Fitting a minibinder to ribosomal RNA small subunit methyltransferase I

How does a small protein grip a surface where arginines, histidines and glutamine lie among oily side chains, and where helices sit beside a strand? Covering nonpolar atoms pays, but polar groups that lose their water need new partners. This is the problem posed by ribosomal RNA small subunit methyltransferase I from Gammaproteobacteria, and our binder brings three helices and 63 residues to it.

Target sequence, possibly a single domain: MKQNDQTEISAGTLYIVPTPIGNLGDITQRALTVLSDADLIAAEDTRHTGMLLQHFAINARLFALHDHNEQQKADHLISRLQAGQSIALVSDAGTPLINDPGYHLVSKCREAGLKVVPSPVPVRRSQH

Starting binder: MSREELDEAFEFIKRDPELYEMFGRYMDEAAGNEELTIAEWPAQLMRFMDIGKEYLAEKERQQ

In silico complex, binder last:
Amino acid sequence: MKQNDQTEISAGTLYIVPTPIGNLGDITQRALTVLSDADLIAAEDTRHTGMLLQHFAINARLFALHDHNEQQKADHLISRLQAGQSIALVSDAGTPLINDPGYHLVSKCREAGLKVVPSPVPVRRSQH
Amino acid sequence: MSREELDEAFEFIKRDPELYEMFGRYMDEAAGNEELTIAEWPAQLMRFMDIGKEYLAEKERQQ
């Protein structure tokens, strides 16, 4: 468990964290806080997510959420959420697309009644 | 390992679509059943660089 003086995220909650493609300077402070506070980071793209976490010196545990064994991986993550852990799902461009592993996880979380919190896309201004 | 060295290695891999795809499979396996701490990430990148260089050398020999 990473140490922050205060935890700013909720237990048992899946956070959807969009990350900027090709420009890490656009990531929001809120996204960095979620990534730092989460018990686990589930990545659709472990290559990009790994470099992002290295760039910001975020000491995190990274879990690959990929096509291989997607059902078992989603069930594993849901069990962690039900046990009270928080998970940040890192997606390249916002809400995962229907063919992305993250979409399946989000759908199963909602079916299980788990809390899913999307975060703002970094390129947005006050026009949400 | 310096952050500059990590950045250069990552950019080297990204420039070749086949290497980038191979790196994705490599990292997914490393982070699959066992959670990968981000402290381990640089060592995994450098281990992949050895694999990638060998792949490119063999690919060049087939031309």

All structures and outcomes here come from computation, with nothing measured at the bench. Each step makes one substitution in the template, the best design so far.

We begin in the binder's second helix, where Tyr20 rests against the target's Arg47 and hydrogen-bonds to it through the backbone. True or false: Y20Q costs the binder some of its binding.

Prediction: true, and the loss is large. The variant cannot be placed reliably on the target. Glutamine keeps the backbone, so the likely loss is the ring, a broad surface for arginine to lie against.

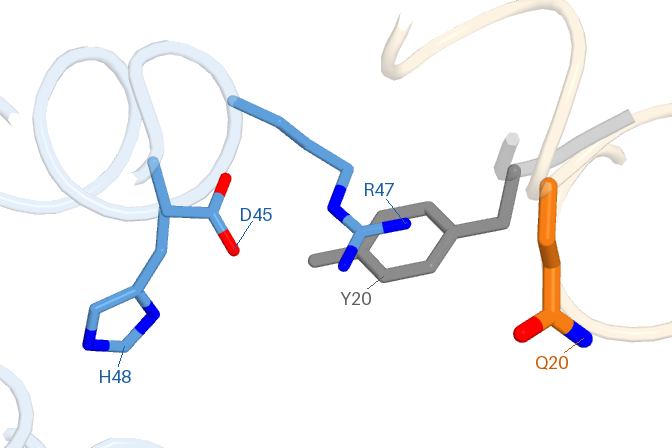
Y20Q near the target's Asp45, Arg47 and His48, with the old side chain gray, the new one orange and target residues blue. Only one of the repeated predictions is pictured each time, with dashes for its possible hydrogen bonds; only those that persist from model to model count as bonds in the text.

Lys14, in the binder's first helix, has no lasting contact with the target. Does K14Q strengthen, weaken or preserve binding?

Prediction: it preserves it. Gln14 grazes the target's His48, which also gains contacts with the binder's Phe10 and Tyr20. These apparently add little, and the template stays.

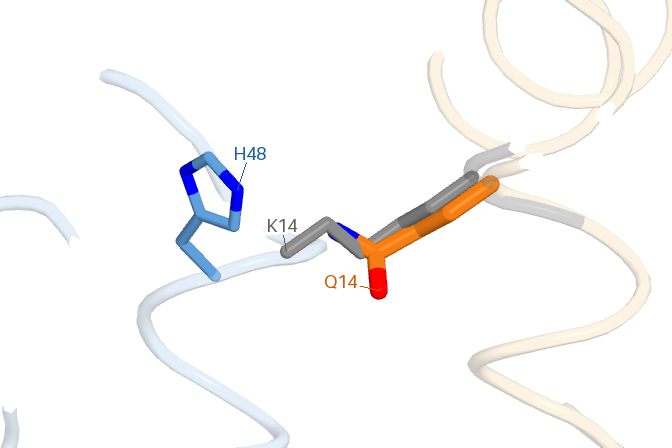
K14Q beside the target's His48.

Return to the binder's Tyr20, lying against the target's Arg47. Would Y20D outcompete the template?

Prediction: no, it would plausibly lose, and no dependable binding arrangement emerges. Aspartate could in principle pair with arginine, but a short, charged side chain seems a poor replacement for a ring.

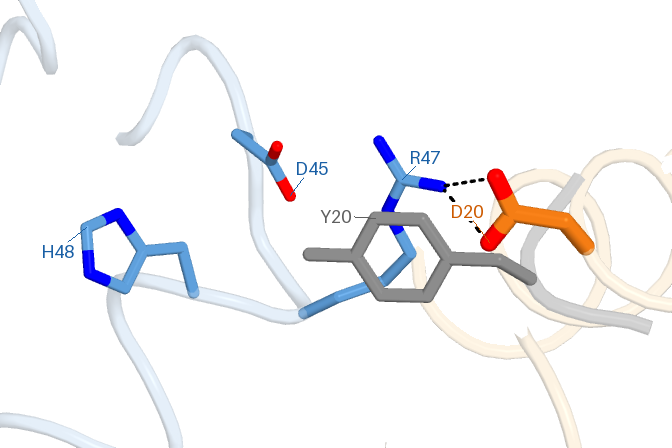
Y20D near the target's Asp45, Arg47 and His48.

In the binder's loop between the second and third helices, Glu35 touches the target's Leu40 and Arg61 and forms salt bridges with Arg61 and Arg80. True or false: E35P sacrifices binding.

Prediction: false; it gains a great deal. Pro35 gives up the salt bridges but lies against Leu40, Arg61 and Phe63, while the binder's Leu6 reaches the target's Gln54. Proline probably suits this nonpolar strand surface and steadies the loop, whereas exposed salt bridges often earn little in water. E35P enters the template.

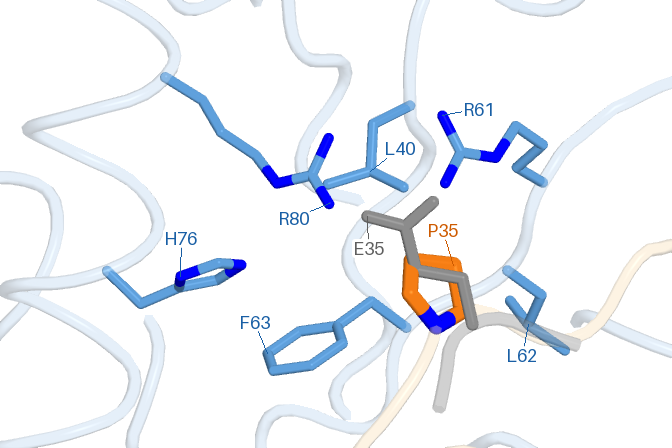
E35P among the target's Leu40, Arg61, Phe63 and Arg80.

Asp7, in the binder's first helix, just brushes the target's Met51. What is your estimate for D7E: stronger, weaker or unchanged?

Prediction: about unchanged. The longer Glu7 settles against Met51, while the binder's Asp28 loses its hydrogen bond to the target's Thr46. Small changes may cancel, and we keep Asp7.

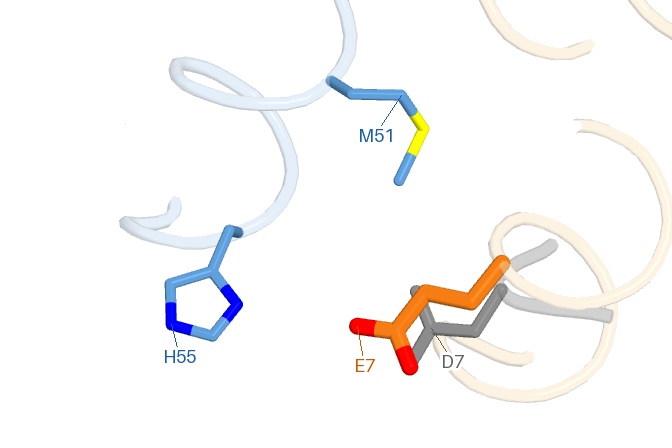
D7E beside the target's Met51 and His55.

The binder's loop residue Leu36 makes a backbone-to-backbone hydrogen bond with Leu62 in the target's strand. Would L36F beat the template for the target?

Prediction: no, it would lose badly. Phe36 keeps that bond and adds contact with Leu62, but the backbone bond between the binder's Ala31 and the target's Ala64 disappears. The ring may alter how the loop sits.

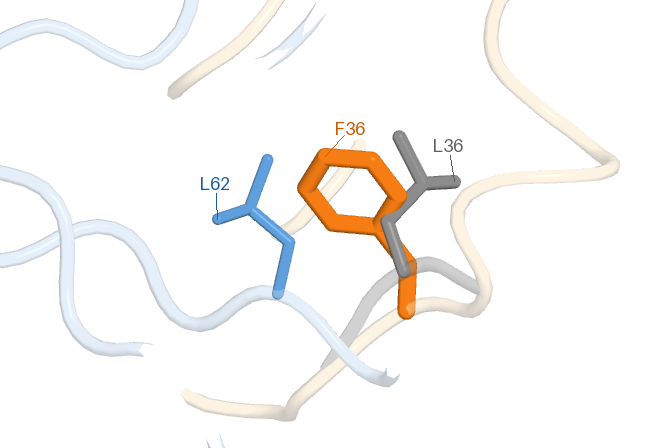
L36F beside the target's Leu62.

Take the same Leu36, with its backbone bond to the target's Leu62. True or false: L36T gives up some binding.

Prediction: true, a great deal of it. Again the Leu62 bond survives and the bond from Ala31 to Ala64 goes. Threonine is smaller than leucine, so excess bulk cannot be the whole explanation at this position.

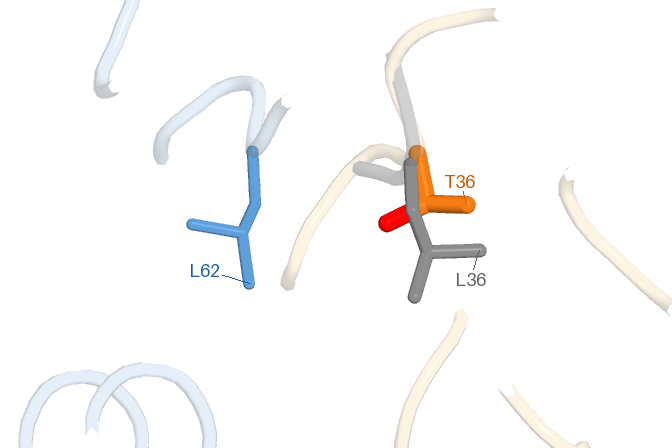
L36T beside the target's Leu62.

In the template, Leu6 of the first helix leans on the target's Gln54. Do you expect L6G to strengthen, weaken or preserve binding?

Prediction: it weakens it severely, leaving no trustworthy model of the complex. Glycine removes the side chain and favors helices poorly, so both the contact and the helix may suffer.

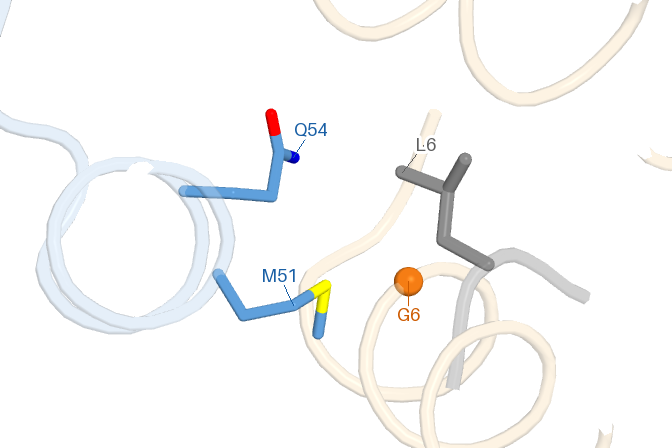
L6G near the target's Met51 and Gln54.

Consider again the binder's Leu36, bonded by its backbone to the target's Leu62. Would L36V win against the template?

Prediction: no, it would lose, though by less than the phenylalanine and threonine variants. The Leu62 bond holds, but the binder's Asp28 loses its bond to Thr46 and its Ile38 slips off Ala60. Every replacement disturbs contacts elsewhere, suggesting that leucine's particular shape positions the loop.

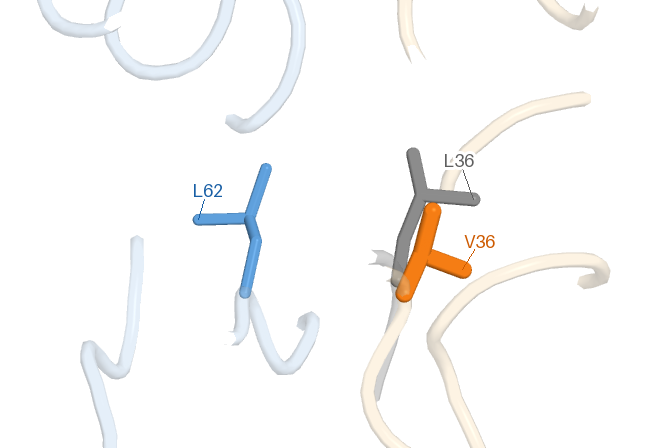
L36V beside the target's Leu62.

The binder's Pro35 covers the target's Leu40, Arg61 and Phe63. True or false: P35V costs binding.

Prediction: true, heavily. Val35 keeps only Arg61, and the backbone bond from Ala31 to the target's Ala64 is lost. Being nonpolar is apparently insufficient without proline's shape and backbone restraint.

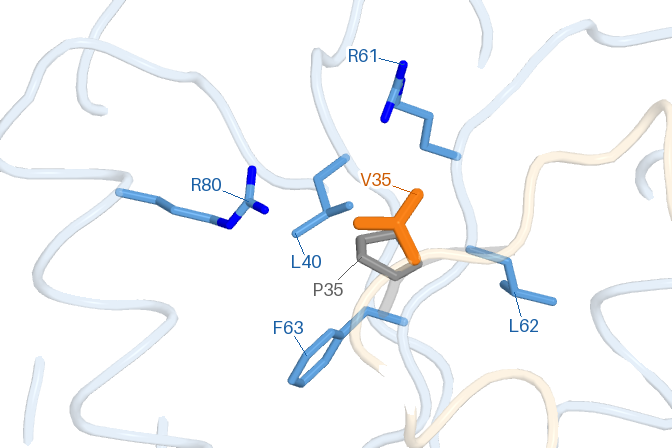
P35V among the target's Leu40, Arg61 and Phe63.

The template still has Tyr20 against the target's Arg47. What is your best estimate for Y20K: more binding, less or the same?

Prediction: much less, and the variant finds no convincing position on the target. Like glutamine and aspartate, lysine lacks a flat ring, and its positive charge may also repel Arg47.

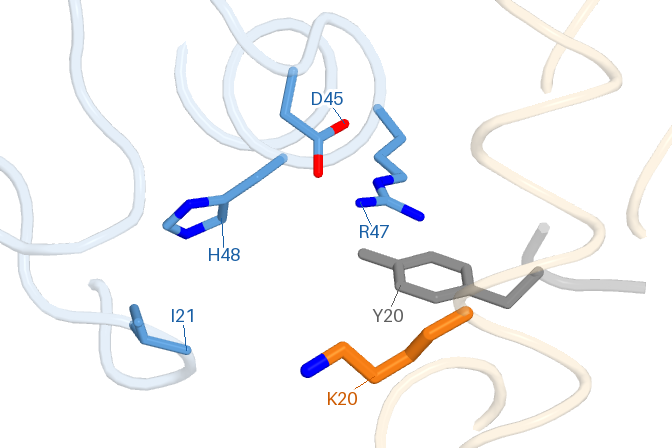
Y20K near the target's Asp45, Arg47 and His48.

Gly32, in the binder's loop, lightly touches the target's Phe63, Ala64 and Lys73. Would G32E outcompete the template?

Prediction: no, it would fall far behind. Glu32 lies against Lys73 without forming a salt bridge. The contacts hardly explain the size of the loss; perhaps the turn needs a backbone shape that only glycine adopts easily.

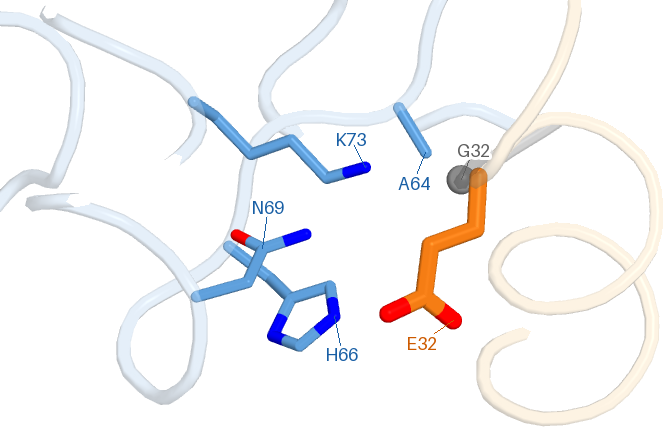
G32E near the target's Ala64, His66 and Lys73.

Next door, the binder's Ala31 ends the second helix with its backbone bond to the target's Ala64. True or false: A31E loses binding.

Prediction: true, by a wide margin. Yet Glu31 touches Phe63 and Ala64, hydrogen-bonds to the Ala64 backbone and forms a salt bridge with Lys73, while Asp28 loses its bond to Thr46. Drawing a charge out of water so close to the strand may cost more than the new contacts repay.

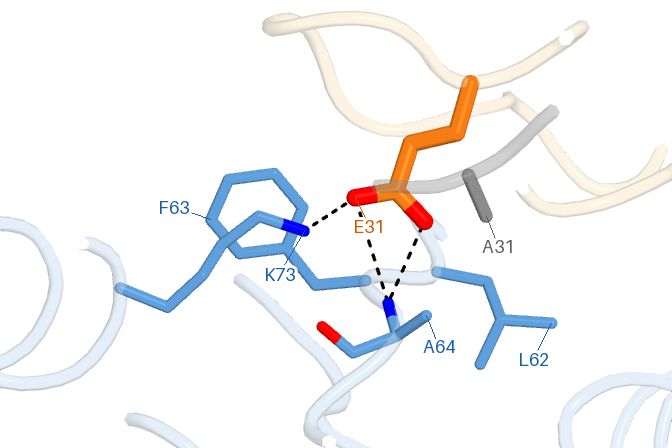
A31E among the target's Phe63, Ala64 and Lys73.

Phe23, in the binder's second helix, also presses on the target's Arg47. Does F23Y strengthen, weaken or preserve binding?

Prediction: it weakens it greatly, and where the variant would sit is uncertain. The only addition is a hydroxyl, which may lack room or a hydrogen-bonding partner here.

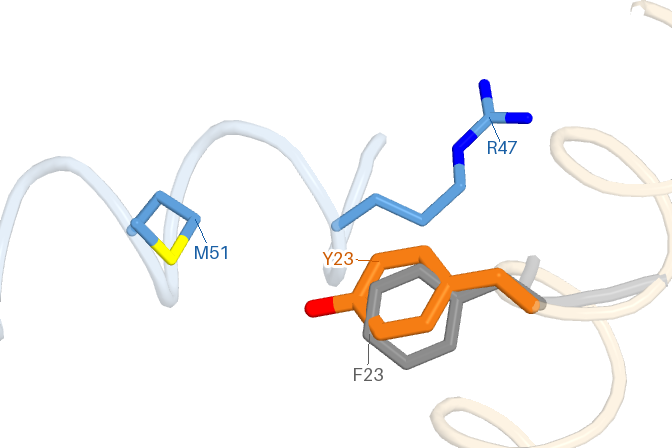
F23Y, overlaid on the template's binding position, near the target's Arg47 and Met51.

Back to the binder's Pro35, over the target's Leu40, Arg61 and Phe63. Would P35S come out ahead of the template?

Prediction: no, far behind. Ser35 touches and hydrogen-bonds to Arg61 but leaves Leu40 and Phe63. The binder also loses the Ala31 backbone bond to Ala64, the Leu6 contact with Gln54 and the Ile38 contact with Ala60. Such scattered losses fit the idea that proline organizes the loop.

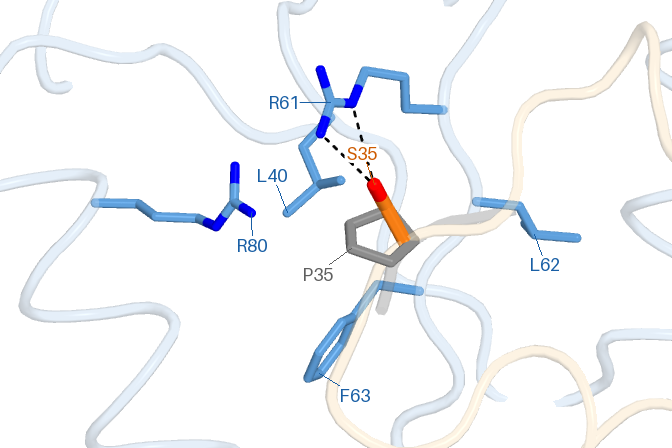
P35S among the target's Leu40, Arg61 and Phe63.

The binder's Tyr20 meets the target's Arg47 with both ring and backbone. True or false: Y20W costs binding.

Prediction: false; it makes a clear gain. Trp20 keeps both interactions and extends onto His48, to which the binder's Lys14 now hydrogen-bonds. A wider aromatic face probably covers this pair better, consistent with the losses when the ring is removed. Y20W joins E35P in the template.

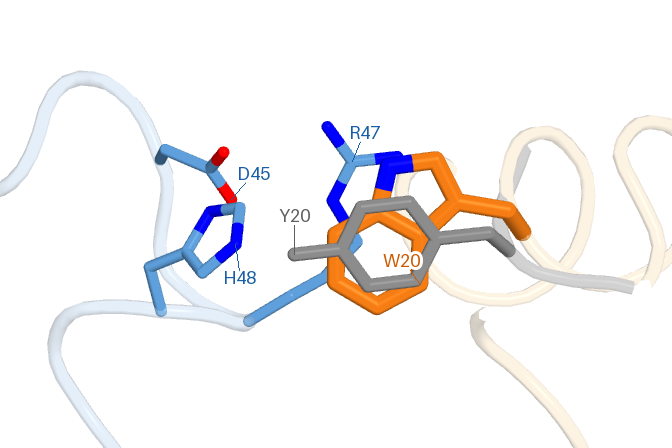
Y20W near the target's Asp45, Arg47 and His48.

Phe10, in the binder's first helix, contacts the target's Arg47 and Met51. By your estimate, does F10Y strengthen, weaken or preserve binding?

Prediction: it strengthens it. Tyr10 leaves Arg47, stays on Met51 and hydrogen-bonds to Gln54. The binder's Lys14 trades its His48 bond for contact with Met51, and Ile38 loses a backbone bond to Gln54. This added hydroxyl finds a partner, which probably explains the gain, and F10Y is carried forward.

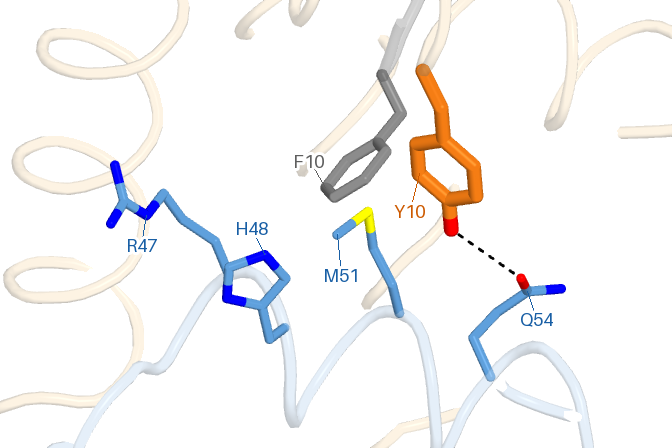
F10Y among the target's Arg47, His48, Met51 and Gln54.

The binder's Tyr10 now sits on the target's Met51 and bonds to Gln54. Would Y10W outcompete this template?

Prediction: no, it would lose by a lot. Trp10 keeps both interactions and adds packing against Gln54, and the binder's residues 35, 37 and 38 gain contacts with Arg61 or Asn59. But its Met27 leaves Thr46, and Ala31 loses both Phe63 and the backbone bond to Ala64. The larger ring may tilt the binder, lifting its second helix.

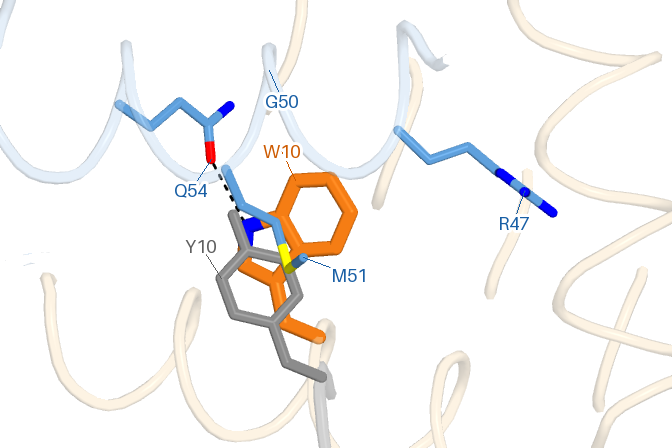
Y10W among the target's Arg47, Gly50, Met51 and Gln54.

Asp28, in the binder's second helix, hydrogen-bonds to the target's Thr46 and touches Ala64 and His66. True or false: D28S costs binding.

Prediction: true, and the cost is large. Ser28 touches and bonds to His66 alone. The binder's Trp41 gains Thr46, but Ala31 loses Phe63 and Ile38 loses Leu62. Since D7E sheds the Thr46 bond without penalty, aspartate's overall reach and charge probably matter more than that one bond.

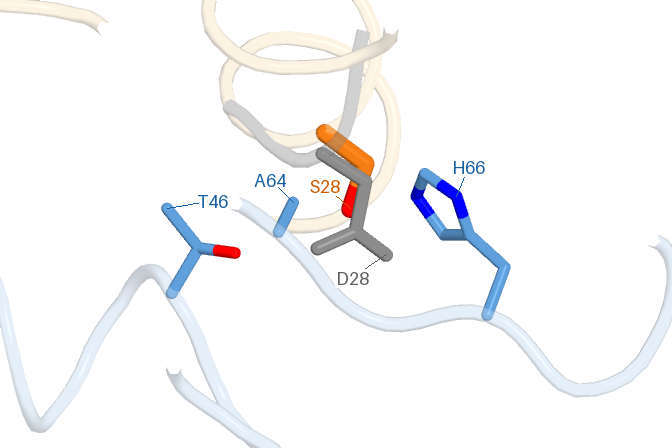
D28S near the target's Thr46, Ala64 and His66.

The best design is therefore F10Y/Y20W/E35P, predicted to bind far better than the start, with a confidently modelled interface.

Its sequence: MSREELDEAYEFIKRDPELWEMFGRYMDEAAGNEPLTIAEWPAQLMRFMDIGKEYLAEKERQQ

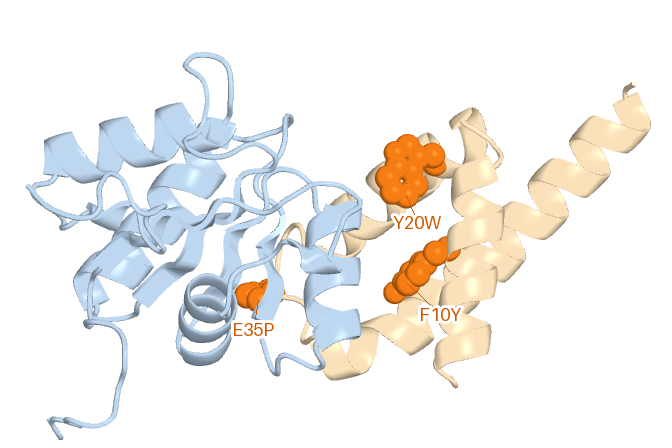
The final complex, with the target pale blue, the binder pale orange and side chains that differ from the start as orange spheres.

What, then, does this target want? Along its helix from Arg47 to Gln54, the predictions favor closely matched aromatic side chains on the binder: tryptophan at 20 over Arg47, His48 and Met51, phenylalanine at 23 against Arg47, and tyrosine at 10 on Met51 with a bond to Gln54. Leu6 supports this face. The binder's Ile38 and Trp41 also pack broadly and Arg3 meets the target's His55, though these steps do not test them.

Along the target's strand, the predictions favor backbone bonds from the binder's Ala31, Leu36 and Ile38 to Ala64, Leu62 and Ala60. They favor a small alanine at 31, glycine at 32, proline at 35 and leucine at 36, with Asp28 reaching between Thr46 and His66. Positions 7 and 14 tolerate the mild changes tried.

The predictions argue against losing the ring at 20, adding a hydroxyl at 23, enlarging 10 to tryptophan, putting glycine at 6, shortening 28, replacing Pro35 or Leu36, and placing glutamate at 31 or 32. On this surface, a modelled new contact is worth little if it unsettles the fit elsewhere.